A binder for this site, on a transcriptional regulator from Pantoea, has to cover greasy aromatic and aliphatic side chains while accommodating the charged groups beside them. Burying nonpolar surface is generally favorable, but burying a charge or a hydrogen-bonding group without a partner is costly.

The target sequence is: MYRVTENHERIIDALAGYTQVANPDEISSGKRRYHLTKDNVRRVMFILDGDFLLKLKGENKVLNILSAPFVVGVTPALDEPPVYLERVDYGKVSFIDYDVFWRLVFEKDLFNDAMSILSGQYSDLMNYIQLPKSNSYDEVISLI

The starting design, a helical minibinder of 78 residues, is: RLTSEEMREDLEEIAEKFAKFVGEDPDDFSDFVDIGVEAYEEGLDKKEMLKKFKDFDPELSSDQEMLVGILIAYINSV

The two are predicted to dock like this:
Amino acid sequence: MYRVTENHERIIDALAGYTQVANPDEISSGKRRYHLTKDNVRRVMFILDGDFLLKLKGENKVLNILSAPFVVGVTPALDEPPVYLERVDYGKVSFIDYDVFWRLVFEKDLFNDAMSILSGQYSDLMNYIQLPKSNSYDEVISLI
Amino acid sequence: RLTSEEMREDLEEIAEKFAKFVGEDPDDFSDFVDIGVEAYEEGLDKKEMLKKFKDFDPELSSDQEMLVGILIAYINSV
């Protein structure tokens, strides 16, 4: 499946003014792990530079390697997906509130870009997870 | 704060854009727009909204679940 790299870049560029770059304590103190929820706020993450591992919580299992430019966590699920990012070496991320992300995508006419990203992430997840019993969207999406 | 009619207009547009992307008829999602407007009028939080959608149809398709997730995010953002 084509990665739709241009869709990621367009969204990052369009929403850059609404993001918060990871604070110095998250980067400058050697922090390597970034979660989709912080302080009970679900967020979408923009990988601005570098490579990150997408890892399953509670296990030392790499699900994917994600390289800038990349938008992480767009999946429309209420519960936090059981994954996090781990920085491989140098990397830079920014964050935006999940609900605000979808509002801005609608307001800025970026819906097709966001859906293309979501479709690509779904295909990648199915390739890595091999879910044998249920096609429940919640079960599949919780791994992204 | 959006009126109920303003919210309905926005949710209908979201459902229409979603339907065009996935290649389905927007009318197939009209019940979910109705549920979303009702959830907004009732002032439900995100978990309450999800329950309301699942009570309406506990066996949502993958496309329906994606749309519901987007509708809930939008409603909660305004």

The binder's first helix lies against target residues Phe106, Phe111 and Met115. Its third helix reaches Leu78 and Asp99, and its fourth runs from the target's Pro76 past Tyr98 and Trp102 to Arg103. Each round mutates the parent sequence, meaning the best design so far. All structures and binding outcomes here are predictions, with no measured affinities behind them.

## Round 1: Lys46 and Met66

K46R and M66I together score above the parent sequence. In the binder's third helix, Arg46 keeps the lysine's salt bridge to target Asp99, though with less packing. In the fourth, Ile66 touches target Pro76 and Leu118, as methionine did. With the partners unchanged, the contacts leave the gain unexplained, although a less flexible, branched side chain may suit this nonpolar patch. Both mutations carry forward.

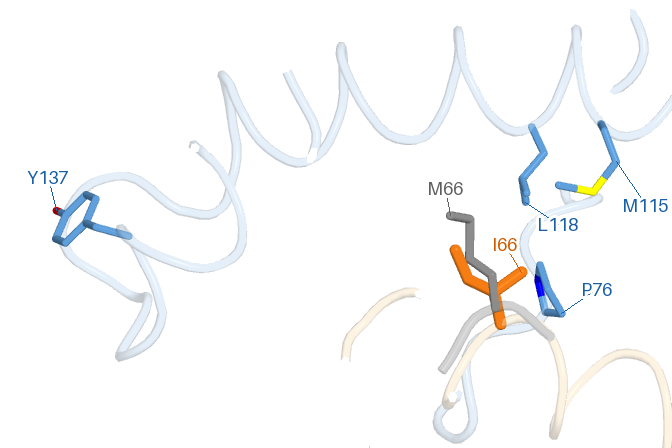
M66I near target Pro76, Met115, Leu118 and Tyr137, with the old side chain in gray, the new one in orange and target residues in blue. These views use one predicted model apiece and draw its polar contacts as dashes; the description keeps to bonds found in a majority of the models.

## Round 2: Arg46 and Leu60

R46L with L60F brings a large predicted loss, and the complex can no longer be modelled reliably. Leucine cannot replace the binder arginine's salt bridge to target Asp99, which is a plausible cause. However, the binder's loop residue Leu60, which only grazed target Leu78, grows at the same time, so the effects cannot be separated. Neither mutation is kept.

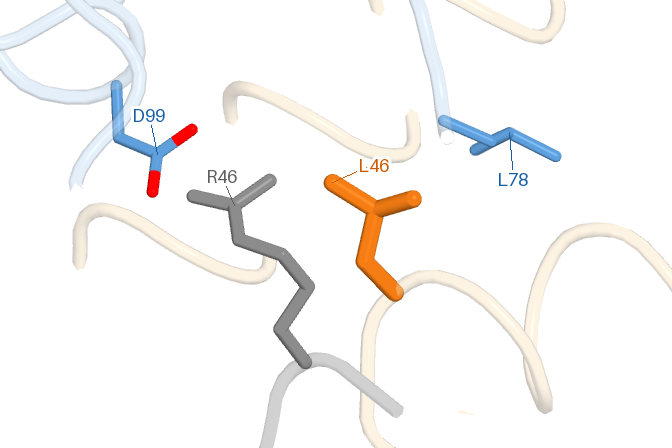
R46L with target Leu78 and Asp99.

## Round 3: Glu13 and Phe21

The variant carrying E13Y and F21N is expected to be a much weaker binder. In the first helix, Tyr13 rests on target Phe106 as glutamate did, while the binder's Asp10 loses that contact. Asn21 still reaches target Met115 and adds Phe111, but it puts a small polar amide where a ring covered nonpolar surface, probably a poor trade. The parent sequence stands.

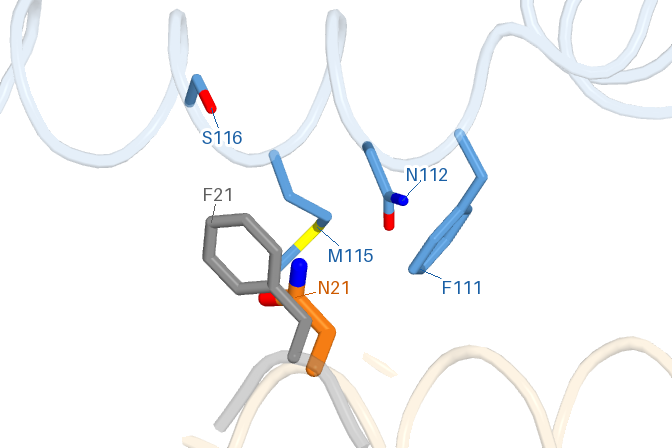
F21N with target Phe111, Asn112, Met115 and Ser116.

## Round 4: Leu50, Val68 and Ala73

L50Y, V68I and A73K score far below the parent sequence, leaving the binder's placement uncertain. Its Leu50 lay against target Leu78, which Val68 only brushed, and Ala73 nestled against target Tyr98, Asp99 and Trp102. A long, charged lysine may not fit where a methyl group sat, even with an aspartate nearby, though the other enlargements could also contribute. All three are dropped.

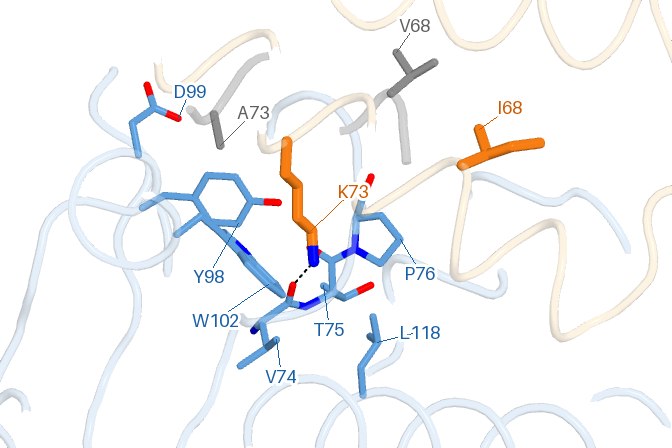
A73K and V68I with target Val74, Thr75, Pro76, Tyr98, Asp99, Trp102 and Leu118.

## Round 5: Lys17 and Gly69

K17L and G69S yield a predicted gain. In the first helix, Leu17 gives up the lysine's salt bridge to target Asp109 but touches Phe106 as well as Phe111. In the fourth, Gly69 made only glancing contact, whereas Ser69 sits against target Pro76 and hydrogen bonds to Tyr98 and the Ala77 backbone. The binder's Ile70 loses contact with Pro76. Either better coverage of the rings or the new hydrogen bonds could account for the gain, and both mutations join the parent sequence.

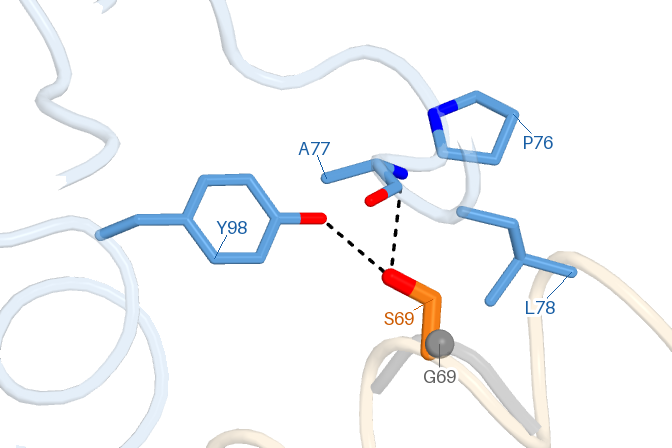
G69S with target Pro76, Ala77, Leu78 and Tyr98.

## Round 6: Phe29, Ser62 and Ser77

F29Y, S62K and S77A leave predicted binding about level. Binder position 29, in the second helix, stays away from the target. In the fourth helix, Lys62 newly reaches target Tyr122, while Ala77 keeps the serine's contacts with Asp99 and Arg103 and adds a backbone hydrogen bond to that arginine. The binder's Asn76 and Val78 also gain packing. Extra contacts evidently need not mean a better design, and the parent sequence is retained.

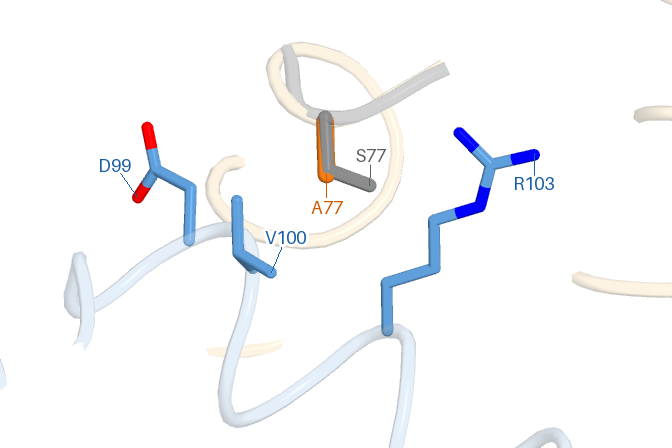
S77A with target Asp99, Val100 and Arg103.

## Round 7: Glu13 and Ser62

With E13K and S62K, the prediction is essentially unchanged. The binder's Lys13 lies on target Phe106 just as glutamate did, suggesting that this contact uses the side chain's hydrocarbon stem and depends little on its charge. Lys62 again meets target Tyr122 without evident benefit. Neither is adopted.

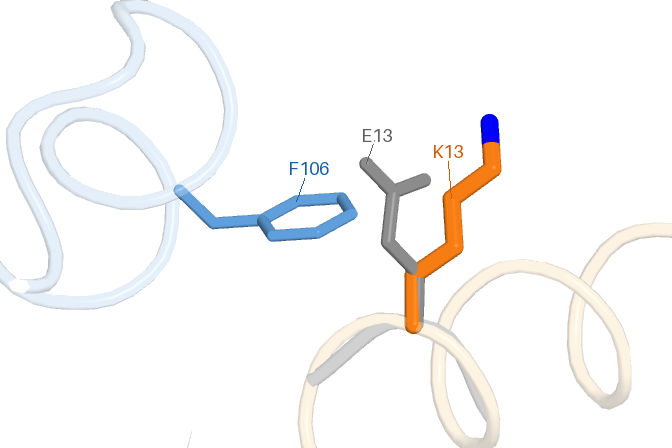
E13K with target Phe106.

## Round 8: Asp10 and Leu50

D10F plus L50V is expected to make a weaker binder. Phe10, in the first helix, touches target Phe106 as aspartate did, and the shorter Val50 still meets target Leu78. The binder's Ser69 shifts its hydrogen bond from the target's Ala77 backbone to that of Pro76, which binder Ile70 touches again. Shortening position 50 may loosen the fit against this loop, though the added ring could also be responsible. Both are discarded.

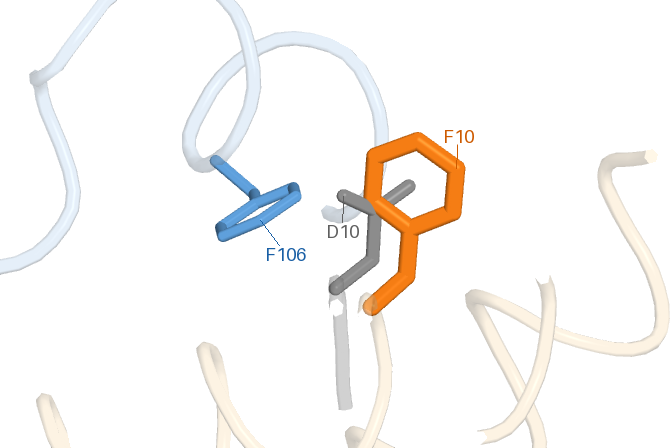
D10F with target Phe106.

## Round 9: Ile14 and Phe18

A large predicted loss follows I14E and F18Y, with no dependable model of the complex. In the binder's first helix, Ile14 covered target Phe106, and Phe18 covered Phe111 and Met115. The mutations bring a carboxylate and a hydroxyl to this oily surface, where they would probably shed water without finding partners. The parent sequence stays.

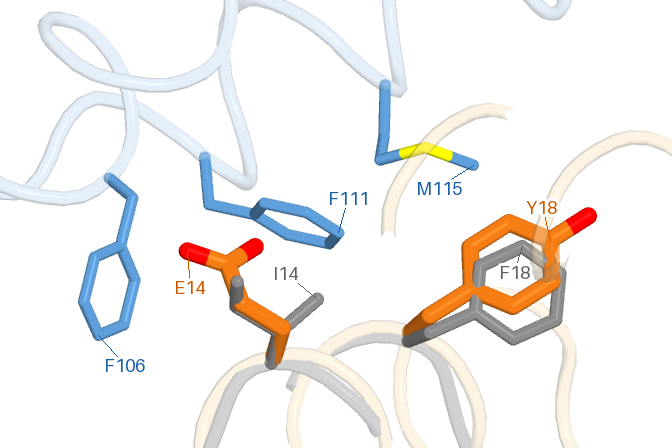
I14E and F18Y, laid onto the earlier design's pose, with target Phe106, Phe111 and Met115.

## Round 10: Met7, Leu60 and Ser77

M7L, L60F and S77A produce what is expected to be a stronger binder. Leu7, like the methionine before it, has no lasting target contact. Phe60 reaches from its loop to target Leu78, which Leu60 did not steadily touch. The binder's Val68 now meets Leu78 too, and Ser69 hydrogen bonds to its backbone. Ala77 again bonds through its backbone to target Arg103. These additions come despite binder Asn76 losing a hydrogen bond to target Asp99, and binder Glu65 approaching the like-charged target Asp79.

Since S77A was part of a neutral set in round 6, enclosing Leu78 is an attractive explanation, though an unproven one. The result also points toward R46L as the problem in round 2. All three mutations carry forward.

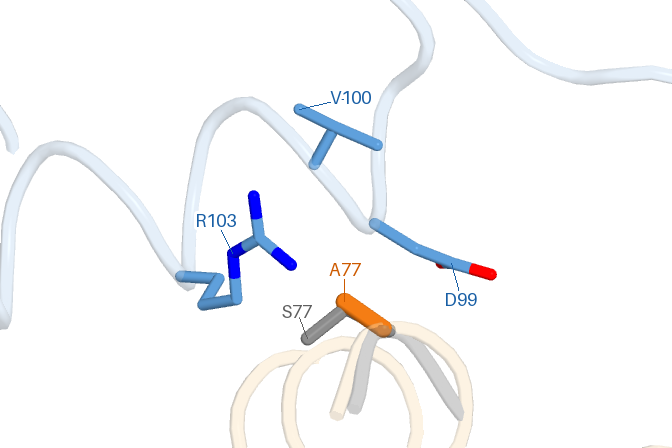
S77A with target Asp99, Val100 and Arg103.

## Round 11: Phe21, Ser69 and Tyr74

F21P, S69Y and Y74W fall far below the parent sequence, and no convincing bound arrangement emerges. Proline can disrupt the binder's first helix, and it removes a ring that covered target Met115, Ser116 and Ser119. Tyr69 may be too large for the serine's place against the target loop, while Trp74 adds bulk beside target Arg103 and Phe106. Any of these could contribute, and none is kept.

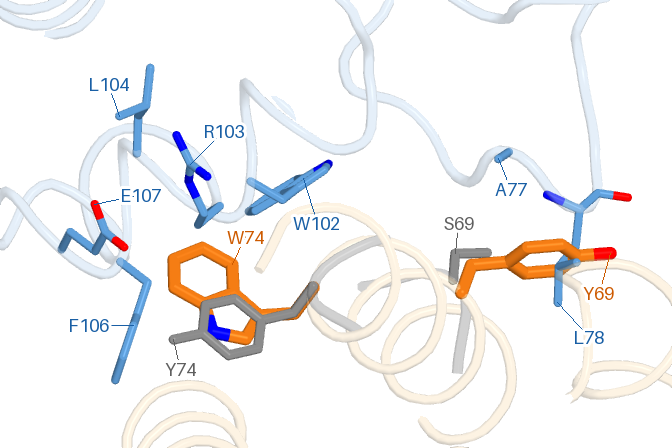
S69Y and Y74W, laid onto the earlier design's pose, with target Ala77, Leu78, Trp102, Arg103, Leu104, Phe106 and Glu107.

## Round 12: Phe21 and Tyr74

Pairing F21Y with Y74W gives a large predicted loss. The binder's Tyr21 keeps target Met115, trades Ser119 for Asn112 and hydrogen bonds to the Ser116 backbone. Trp74 retains target Arg103 and Phe106. Elsewhere, binder Glu65 gains target Pro76, but binder Asp10, Ile14 and Val68 lose Phe106, Phe111 and Leu78, respectively. The larger rings may nudge the binder out of its close fit, at a cost the new bond cannot repay. The parent sequence is unchanged.

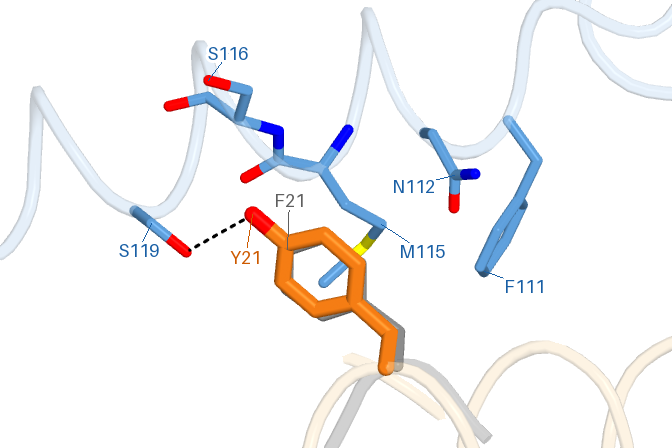
F21Y with target Phe111, Asn112, Met115, Ser116 and Ser119.

## Round 13: Leu50 and Ala77

L50E and A77S score below the parent sequence. The binder's Glu50 still touches target Leu78, but sets a charge against a nonpolar side chain. Ser77 keeps its contacts with target Asp99 and Arg103, including a hydrogen bond to the latter. Binder Ser69 and Ile70 regain target Tyr98 and Pro76, while binder Ile14 and Ile66 lose Phe111 and Met115. The glutamate seems the likelier cause, as serine served in earlier parent sequences. Both mutations are set aside.

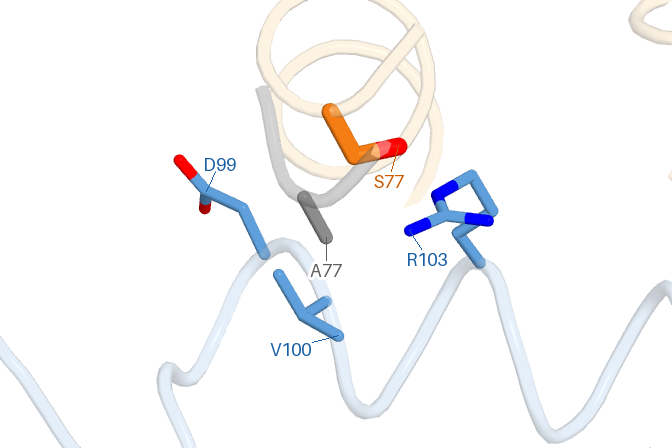
A77S with target Asp99, Val100 and Arg103.

## Round 14: Arg46 and Tyr74

For R46E with Y74E, the expectation is a much weaker binder, with no trustworthy placement. The first mutation turns the binder's salt bridge with target Asp99 into a likely repulsion. The second strips an aromatic ring from target Arg103 and Phe106. Glutamate could in principle pair with that arginine, but it would cover the phenylalanine poorly. Neither goes forward.

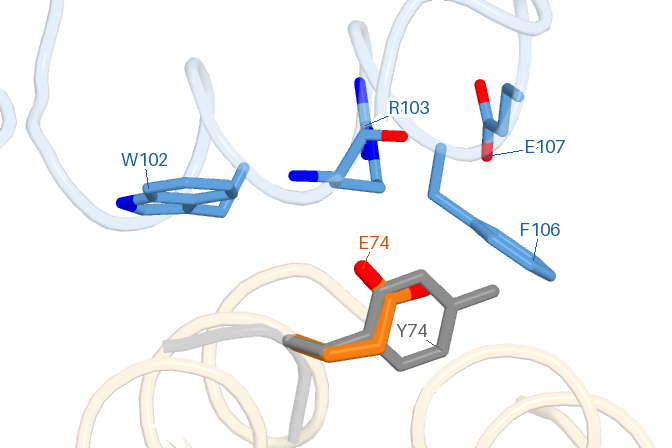
Y74E, laid onto the earlier design's pose, with target Trp102, Arg103, Phe106 and Glu107.

## Round 15: Phe21 and Ile66

F21I and I66V score far below the parent sequence. The binder's Ile21 keeps target Met115 but exchanges Ser116 and Ser119 for Phe111 and Asn112. Ile66 spanned target Pro76, Met115, Leu118 and Tyr122, whereas Val66 reaches only Pro76. Binder Val68 also loses target Leu78, and Ser69 rearranges its hydrogen bonds. Both replacements are nonpolar but smaller, suggesting that size and shape matter here alongside hydrophobicity. The parent sequence remains.

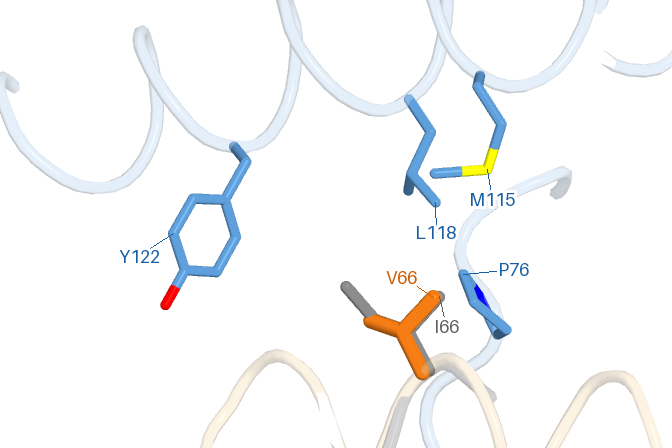
I66V with target Pro76, Met115, Leu118 and Tyr122.

## Round 16: Glu13 and Ala73

E13F and A73V lead to a large predicted loss and an unresolved binding arrangement. Valine adds branching where the binder's Ala73 fits against target Tyr98, Asp99 and Trp102, so crowding is plausible, as with lysine in round 4. Yet Phe13, beside target Phe106, may also be at fault, since tyrosine there accompanied the loss in round 3. Neither is retained.

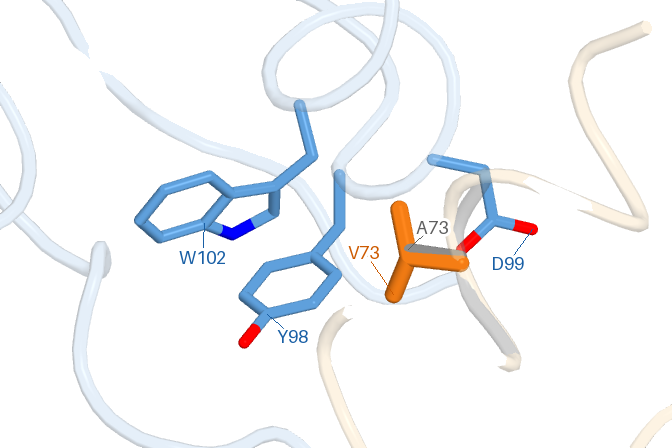
A73V, laid onto the earlier design's pose, with target Tyr98, Asp99 and Trp102.

## What the target wants

The best design comes from round 10 and carries M7L, K17L, K46R, L60F, M66I, G69S and S77A. It has a confidently modelled interface and is expected to be a much stronger binder than the starting design.

Its sequence is: RLTSEELREDLEEIAELFAKFVGEDPDDFSDFVDIGVEAYEEGLDRKEMLKKFKDFDPEFSSDQEILVSILIAYINAV

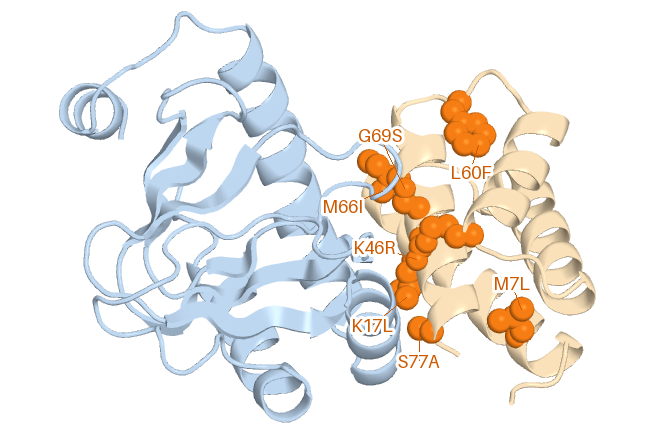
The whole final complex, with the target in pale blue, the binder in pale orange and side chains that differ from the start as orange spheres.

Every round changed several residues, so individual preferences are inferences. The predictions favor a continuous nonpolar face, with binder Ile14, Leu17, Phe18 and Phe21 covering target Phe106, Phe111 and Met115. Binder Ile66 and Ile70 extend that face toward Leu118 and Trp102, while Leu50, Phe60 and Val68 surround target Leu78.

Near the target's charges, they favor a positive side chain at binder position 46 for Asp99, and tyrosine at 74 against Arg103 and Phe106. Close approaches suit small residues: serine at 69 to hydrogen bond with the loop backbone, and alanine at 73. Positions 13 and 62 appear to tolerate lysine without benefit.

The predictions argue against adding charge or polarity to the nonpolar face, removing the salt bridge to Asp99, enlarging Ser69 or Ala73, and shortening Leu50 or Ile66. Every variant that replaced Phe21 or Tyr74 also fared far worse, even when the replacement was another aromatic ring.